Side-chain swaps in a minibinder against a polyketide cyclase

The target is a polyketide cyclase from Gammaproteobacteria.

Target sequence: MSTPYKEQRSTLIYVPKTSTISTSVDVKATPDQAWEVVGNFAGFDKFVDGLERIEMTGEGIRAVRKKFFADGHLVLEQLNSYDEQKHIMSWSLLFTNMDINNLWSSMRVEALPDGQARVYWDIAGEPANEDTLQPDFEDFIATFAAAALNNAKGLIEQAA

Starting binder: SSPTKPVTQEIILAPSVTQKVIEEFKAFLKSILEEQPQVISVEVTSYINENGEKVVVIDAELR

All structures and outcomes here come from comparing computer predictions, and none is measured.

1. Q: Binder P6, in strand 1, has no stable contact with the target. Is the P6R variant a predicted upgrade or downgrade on the starting design, our first reference? A: Neither; a sideways move, so the reference stands. Arginine finds no steady partner either, which may be why it matters little, although binder Q9 and I12 lose contact with target L94 and T11, respectively.

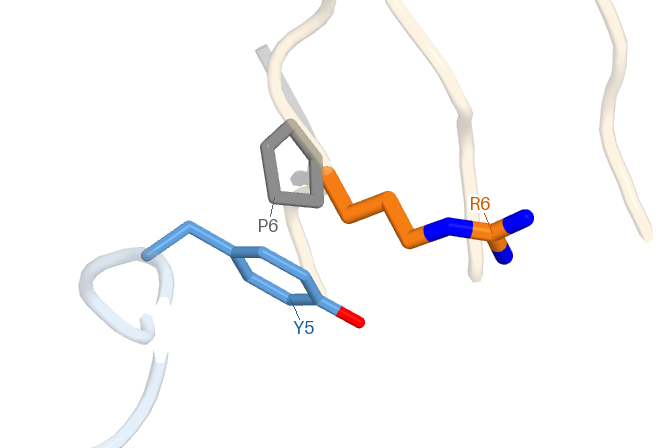
Binder P6R with target Y5, showing the old side chain in gray, the new one in orange and the target residue in blue. Only one of the repeated predictions is pictured each time, with dashes for its possible hydrogen bonds; a bond that most other predictions lack is treated as absent in the text.

2. Q: Binder loop residue S16 hydrogen-bonds to the backbone of target E59. Is S16N favourable or unfavourable for predicted binding? A: Unfavourable. Asparagine keeps that bond and adds another to target E59, but the binder shifts and its Q9 loses the bond to target L94. The local gain may come at the expense of the overall fit.

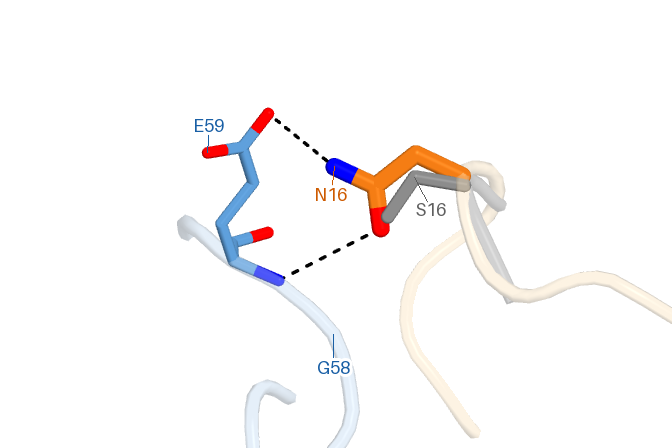
Binder S16N with target G58 and E59.

3. Q: In the same loop, binder L13 grazes target T57, R62, V64 and Q78, while binder A14 rests on target R62. If we introduce L13E/A14L, should we expect improvement? A: No, expect a steep decline. The binder can no longer be placed reliably. Added charge or added bulk could be responsible, but this step cannot separate them.

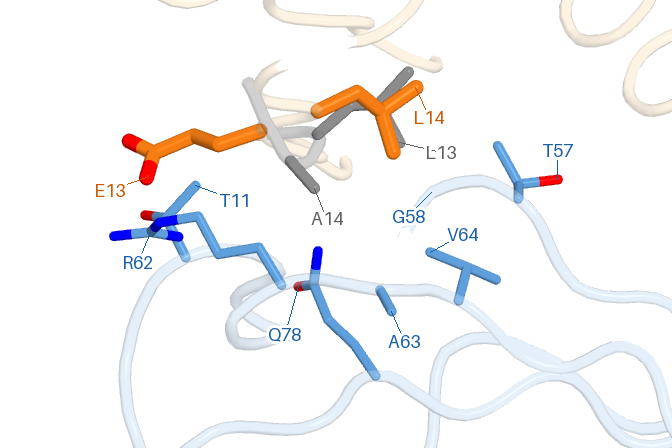
Binder L13E/A14L, overlaid on the reference pose, with target T57, R62, V64 and Q78.

4. Q: Binder V17, in the loop, lies against target T57, which binder V21 in helix 1 only brushes. Is modelled complex formation favoured or disfavoured by V17L/V21E? A: Neither; it is about the same, and the swaps are dropped. Leucine reaches target T57 and G58, while glutamate has no lasting partner. The pose shifts and binder Q9 loses its bond to target L94, perhaps offsetting the extra packing.

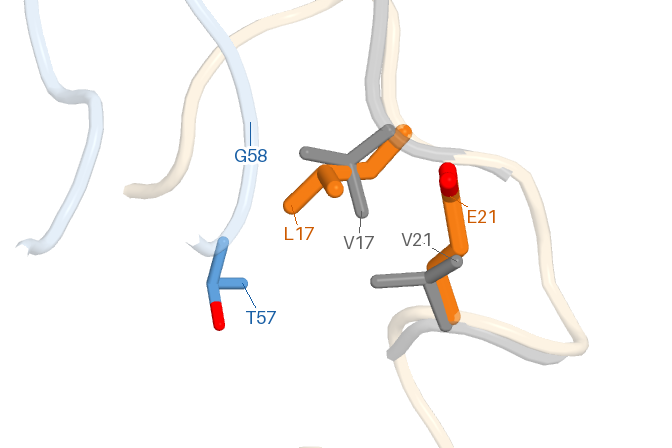
Binder V17L/V21E with target T57 and G58.

5. Q: Binder Q9, in strand 1, hydrogen-bonds to the backbone of target L94. For predicted binding, is Q9R an upgrade or a downgrade? A: An upgrade, and it becomes the reference. Arginine holds no steady contact with the target, so the contacts do not explain the gain.

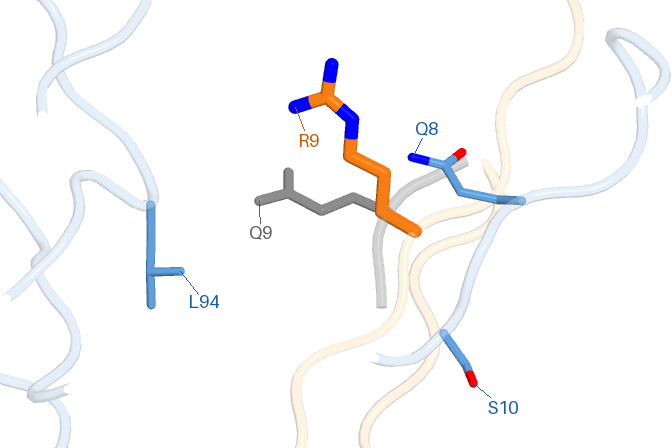
Binder Q9R with target Q8, S10 and L94.

6. Q: Binder R9 has no fixed partner on the target. Is R9H favourable or unfavourable for computed binding? A: Unfavourable. Histidine only skims target L94. It is shorter than arginine and mostly uncharged, but no lost contact accounts for the decline.

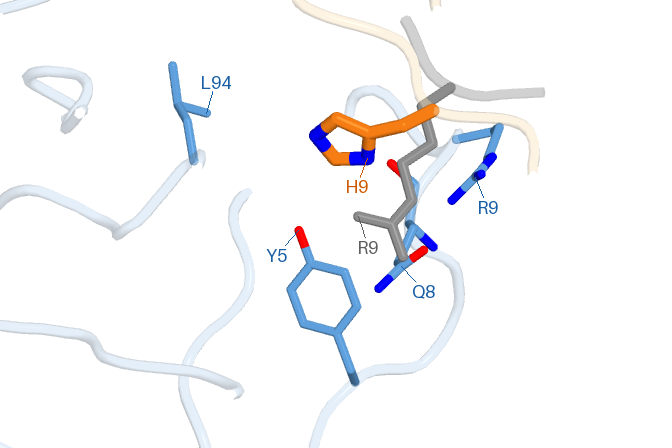
Binder R9H with target Y5, Q8, R9 and L94.

7. Q: Binder I12, in strand 1, packs against target R62 and makes a backbone hydrogen bond to target Q78. Binder E53, in strand 3, forms a salt bridge with that same arginine. Should we expect I12W/E53M to improve the binder? A: No, expect a decline. Tryptophan makes backbone bonds to target R62 and Q78, and binder R9 gains packing and a hydrogen bond at target L94. However, target R62 loses both the isoleucine packing and the salt bridge, and either loss might outweigh those gains.

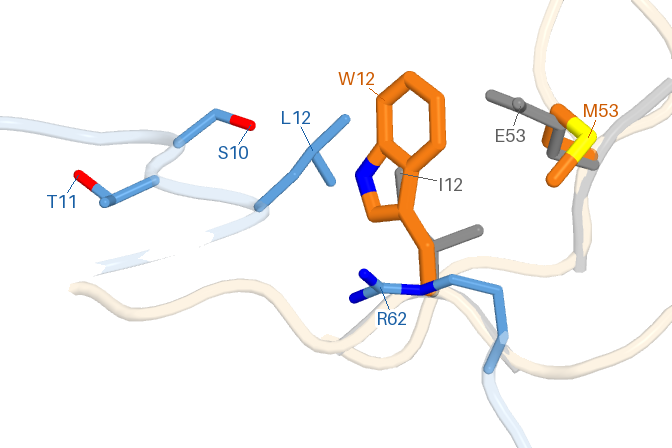
Binder I12W/E53M with target S10, T11, L12 and R62.

8. Q: In the reference, binder R9 still lacks a stable contact. Is predicted complex formation favoured or disfavoured by R9T? A: Strongly disfavoured. The short, branched threonine just grazes target Q8. Threonine usually suits a strand, and the contacts leave so large a drop unexplained.

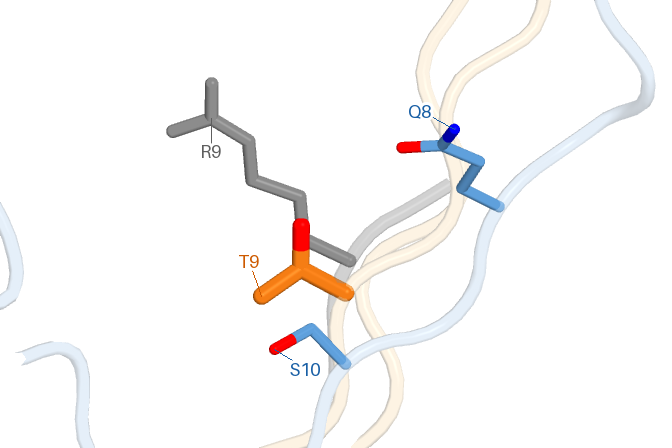
Binder R9T with target Q8 and S10.

9. Q: Binder F28, in helix 1, nestles against target K66, F68, L74 and L76. Is F28N an upgrade or a downgrade for modelled binding? A: A large downgrade. Asparagine hydrogen-bonds to target K66 but gives up the packing. The pose shifts, and although some new contacts form, binder A14, V17 and I32 part from target R62, T57 and F95, respectively. A small polar side chain probably cannot replace an aromatic ring on this largely hydrophobic patch.

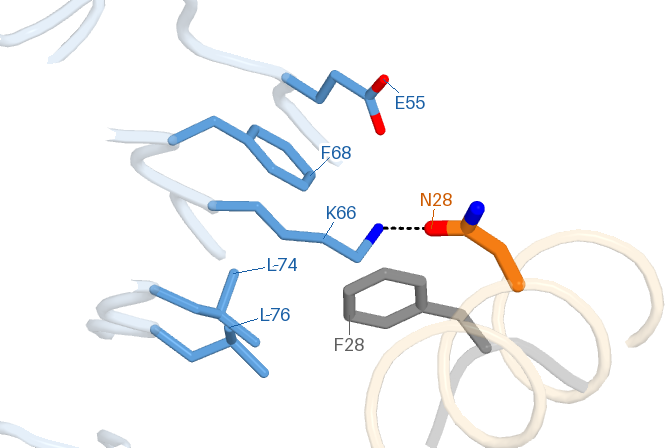
Binder F28N with target K66, F68, L74 and L76.

10. Q: Binder L33, in helix 1, leans on target F95, while binder R9 has no steady partner. Is R9E/L33E favourable or unfavourable for predicted binding? A: Very unfavourable. No dependable arrangement of the complex emerges. A carboxylate is plausibly a poor neighbour for the ring of target F95, but the charge reversal at binder position 9 may also contribute.

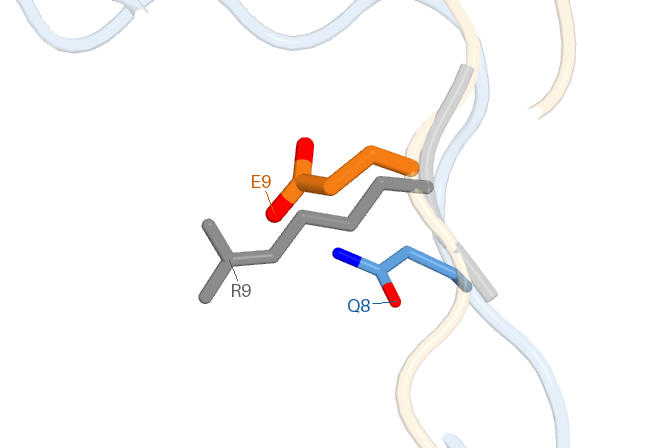
Binder R9E with target Q8.

11. Q: If we introduce L33Y, replacing the binder leucine that meets target F95, should we expect improvement? A: Yes, improvement is expected, and the reference now carries Q9R/L33Y. Tyrosine keeps the contact with target F95, and binder R9 gains a hydrogen bond to the backbone of target L94. An aromatic ring may offer the phenylalanine a broader packing surface than leucine does.

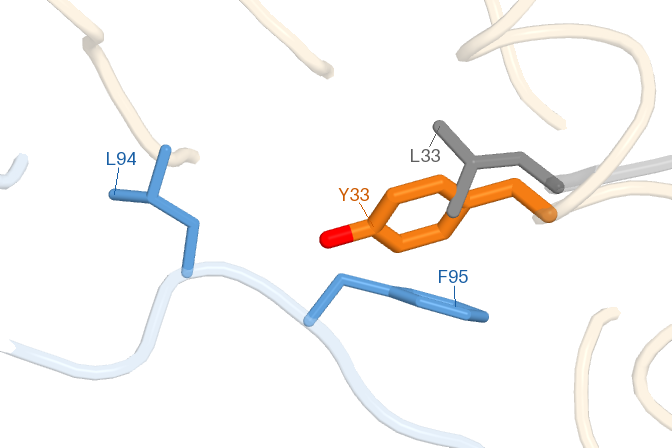
Binder L33Y with target L94 and F95.

12. Q: Binder I11, in strand 1, sits against target L94. Is computed complex formation favoured or disfavoured by I11L? A: Strongly disfavoured. Leucine makes only glancing contact with target V64, Q78 and L94. The two side chains are isomers, so shape is the likely issue: isoleucine branches nearer the backbone, which tends to suit a strand and may give closer packing here.

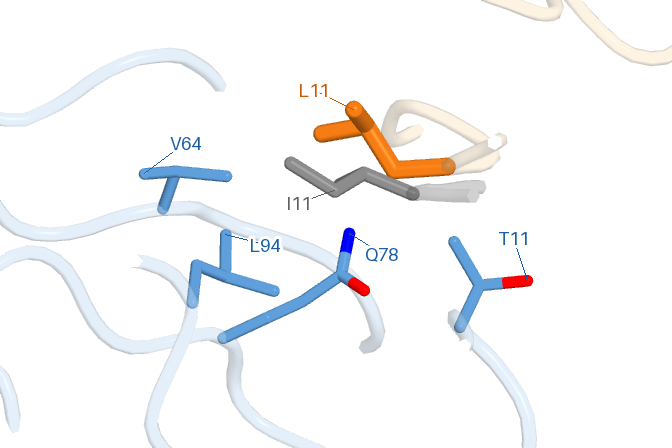
Binder I11L with target T11, V64, Q78 and L94.

13. Q: I11H replaces the same binder isoleucine beside target L94. Is it a predicted upgrade or downgrade? A: A large downgrade. Histidine still packs against target L94, but the binder adopts a different pose. A flat, polar ring apparently cannot reproduce the fit of isoleucine, even when it touches the same residue.

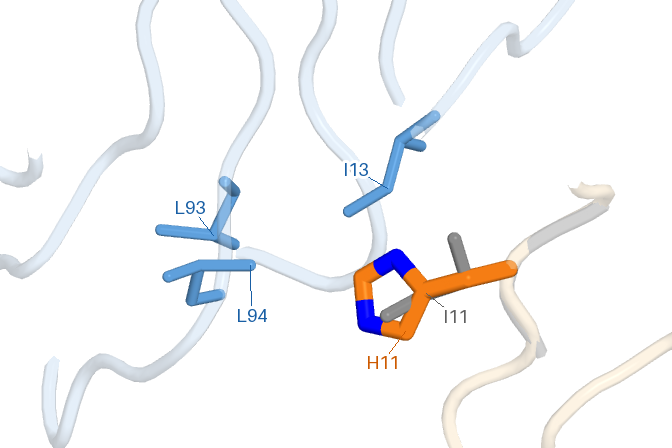
Binder I11H with target I13, L93 and L94, the old binder overlaid on the new pose.

14. Q: Binder R9 now hydrogen-bonds to the backbone of target L94, and binder S16 only brushes target G58 and E59. Is R9Q/S16G favourable or unfavourable for modelled binding? A: Favourable, and both swaps enter the reference. The restored glutamine keeps the bond, glycine makes no stable contact, and binder V17 comes off target T57. Glycine may let the loop relax, but the contacts do not explain the gain, and neither swap can be credited alone.

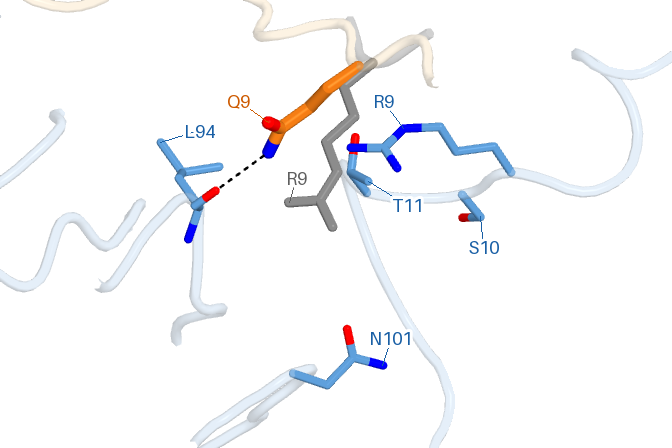
Binder R9Q with target R9, S10, T11, L94 and N101.

15. Q: Binder Q9 bonds to the backbone of target L94, and binder Y33 rests on target F95. Should we expect Q9K/Y33L to improve the binder? A: No, expect a decline. Lysine loses the bond and merely skims target L12. Leucine still meets target F95, and binder E10 gains contact with target R9. The missing bond, the missing ring or both could be the cause; a role for the ring would agree with step 11.

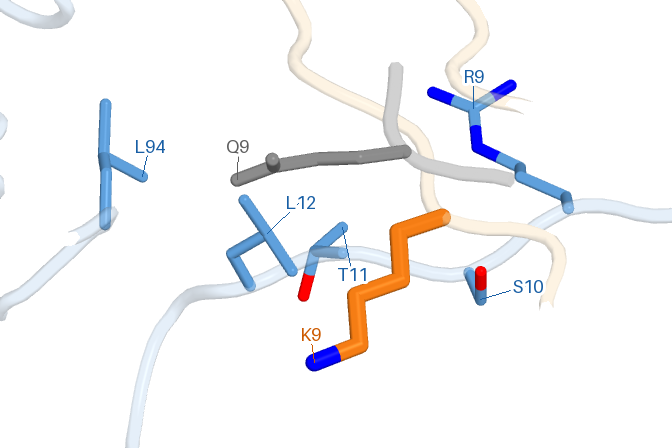
Binder Q9K with target R9, S10, T11, L12 and L94.

16. Q: Binder I12 lies against target R62 and bonds through its backbone to target Q78, while binder L13 lightly touches target R62, V64 and Q78. Is predicted complex formation favoured or disfavoured by I12Q/L13G? A: Strongly disfavoured. The binder's placement becomes uncertain. Removing two hydrophobic side chains where the strand meets the loop may undermine both packing and local shape, though their separate roles are unresolved.

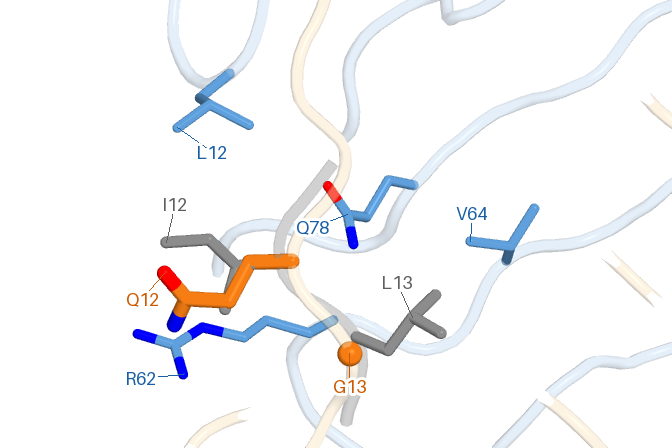
Binder I12Q/L13G, overlaid on the reference pose, with target L12, R62, V64 and Q78.

17. Q: Binder E10, in strand 1, grazes target T11, and binder L13 brushes target R62, V64 and Q78. For computed binding, is E10L/L13D an upgrade or a downgrade? A: A large downgrade. Again there is no trustworthy pose. Every variant that replaces binder L13 ends this way, suggesting that it matters more than its light contacts imply, but each also carries a second swap.

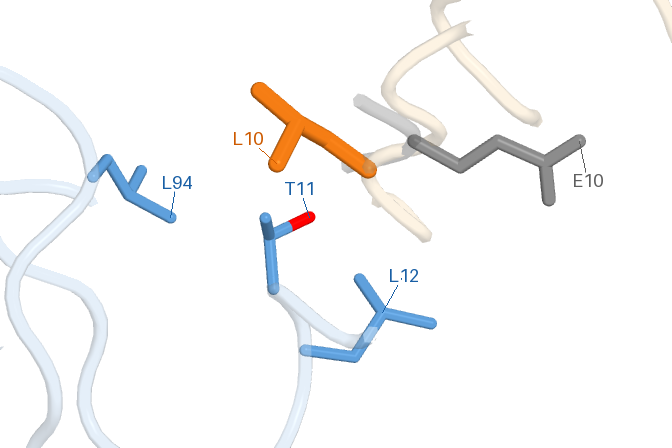
Binder E10L, overlaid on the reference pose, with target T11, L12 and L94.

18. Q: In the reference carrying Q9 and G16, binder I11 still packs against target L94. Is I11L favourable or unfavourable for predicted binding in this setting? A: Unfavourable, though less severely than in step 12. Leucine only skims target T11, Q78 and L94. Looser packing in both settings supports the inference that this site prefers the shape of isoleucine.

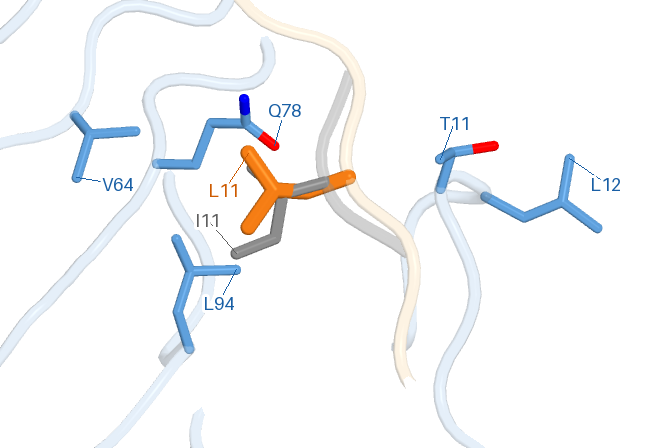
Binder I11L with target T11, L12, V64, Q78 and L94.

The best design is the reference from step 14. It differs from the start only by S16G/L33Y, yet is predicted to be far better, with a confidently modelled interface.

Final binder: SSPTKPVTQEIILAPGVTQKVIEEFKAFLKSIYEEQPQVISVEVTSYINENGEKVVVIDAELR

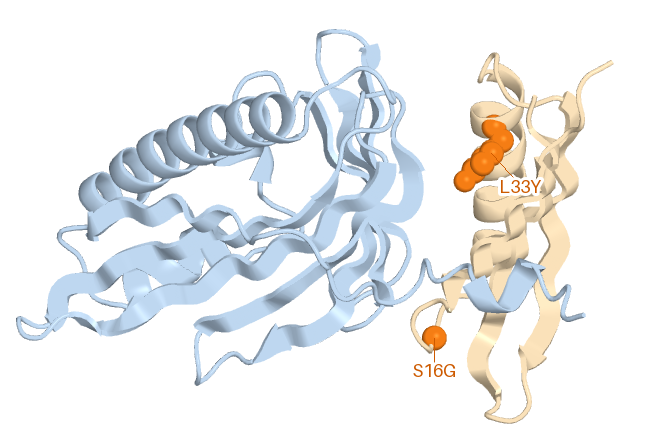
The whole final complex, with the target in pale blue, the binder in pale orange and the side chains that differ from the start as orange spheres.

Against this target, the predictions favour a binder that engages through both a strand and a helix. On the strand side, they favour branched, hydrophobic isoleucines: binder I11 against target L94, and binder I12 against target R62 with a backbone bond to target Q78. The best design also keeps the small A14 and the acidic E53 beside target R62, along with its own L13, although support for binder positions 12, 13, 14 and 53 comes only from paired swaps. Binder Q9, bonded to the backbone of target L94, does well together with glycine at position 16, whereas arginine outperforms it in the starting sequence.

On the helix side, the predictions favour large hydrophobic or aromatic side chains: binder F28 on target K66, F68, L74 and L76, and binder Y33 on target F95. Binder F25 and I32 extend this face but are untested. The predictions argue against a small polar residue at binder position 28, leucine or histidine at 11, threonine or histidine at 9 and, less certainly, acidic residues at 13 or 33. They also give no reason to trade existing packing for an extra hydrogen bond.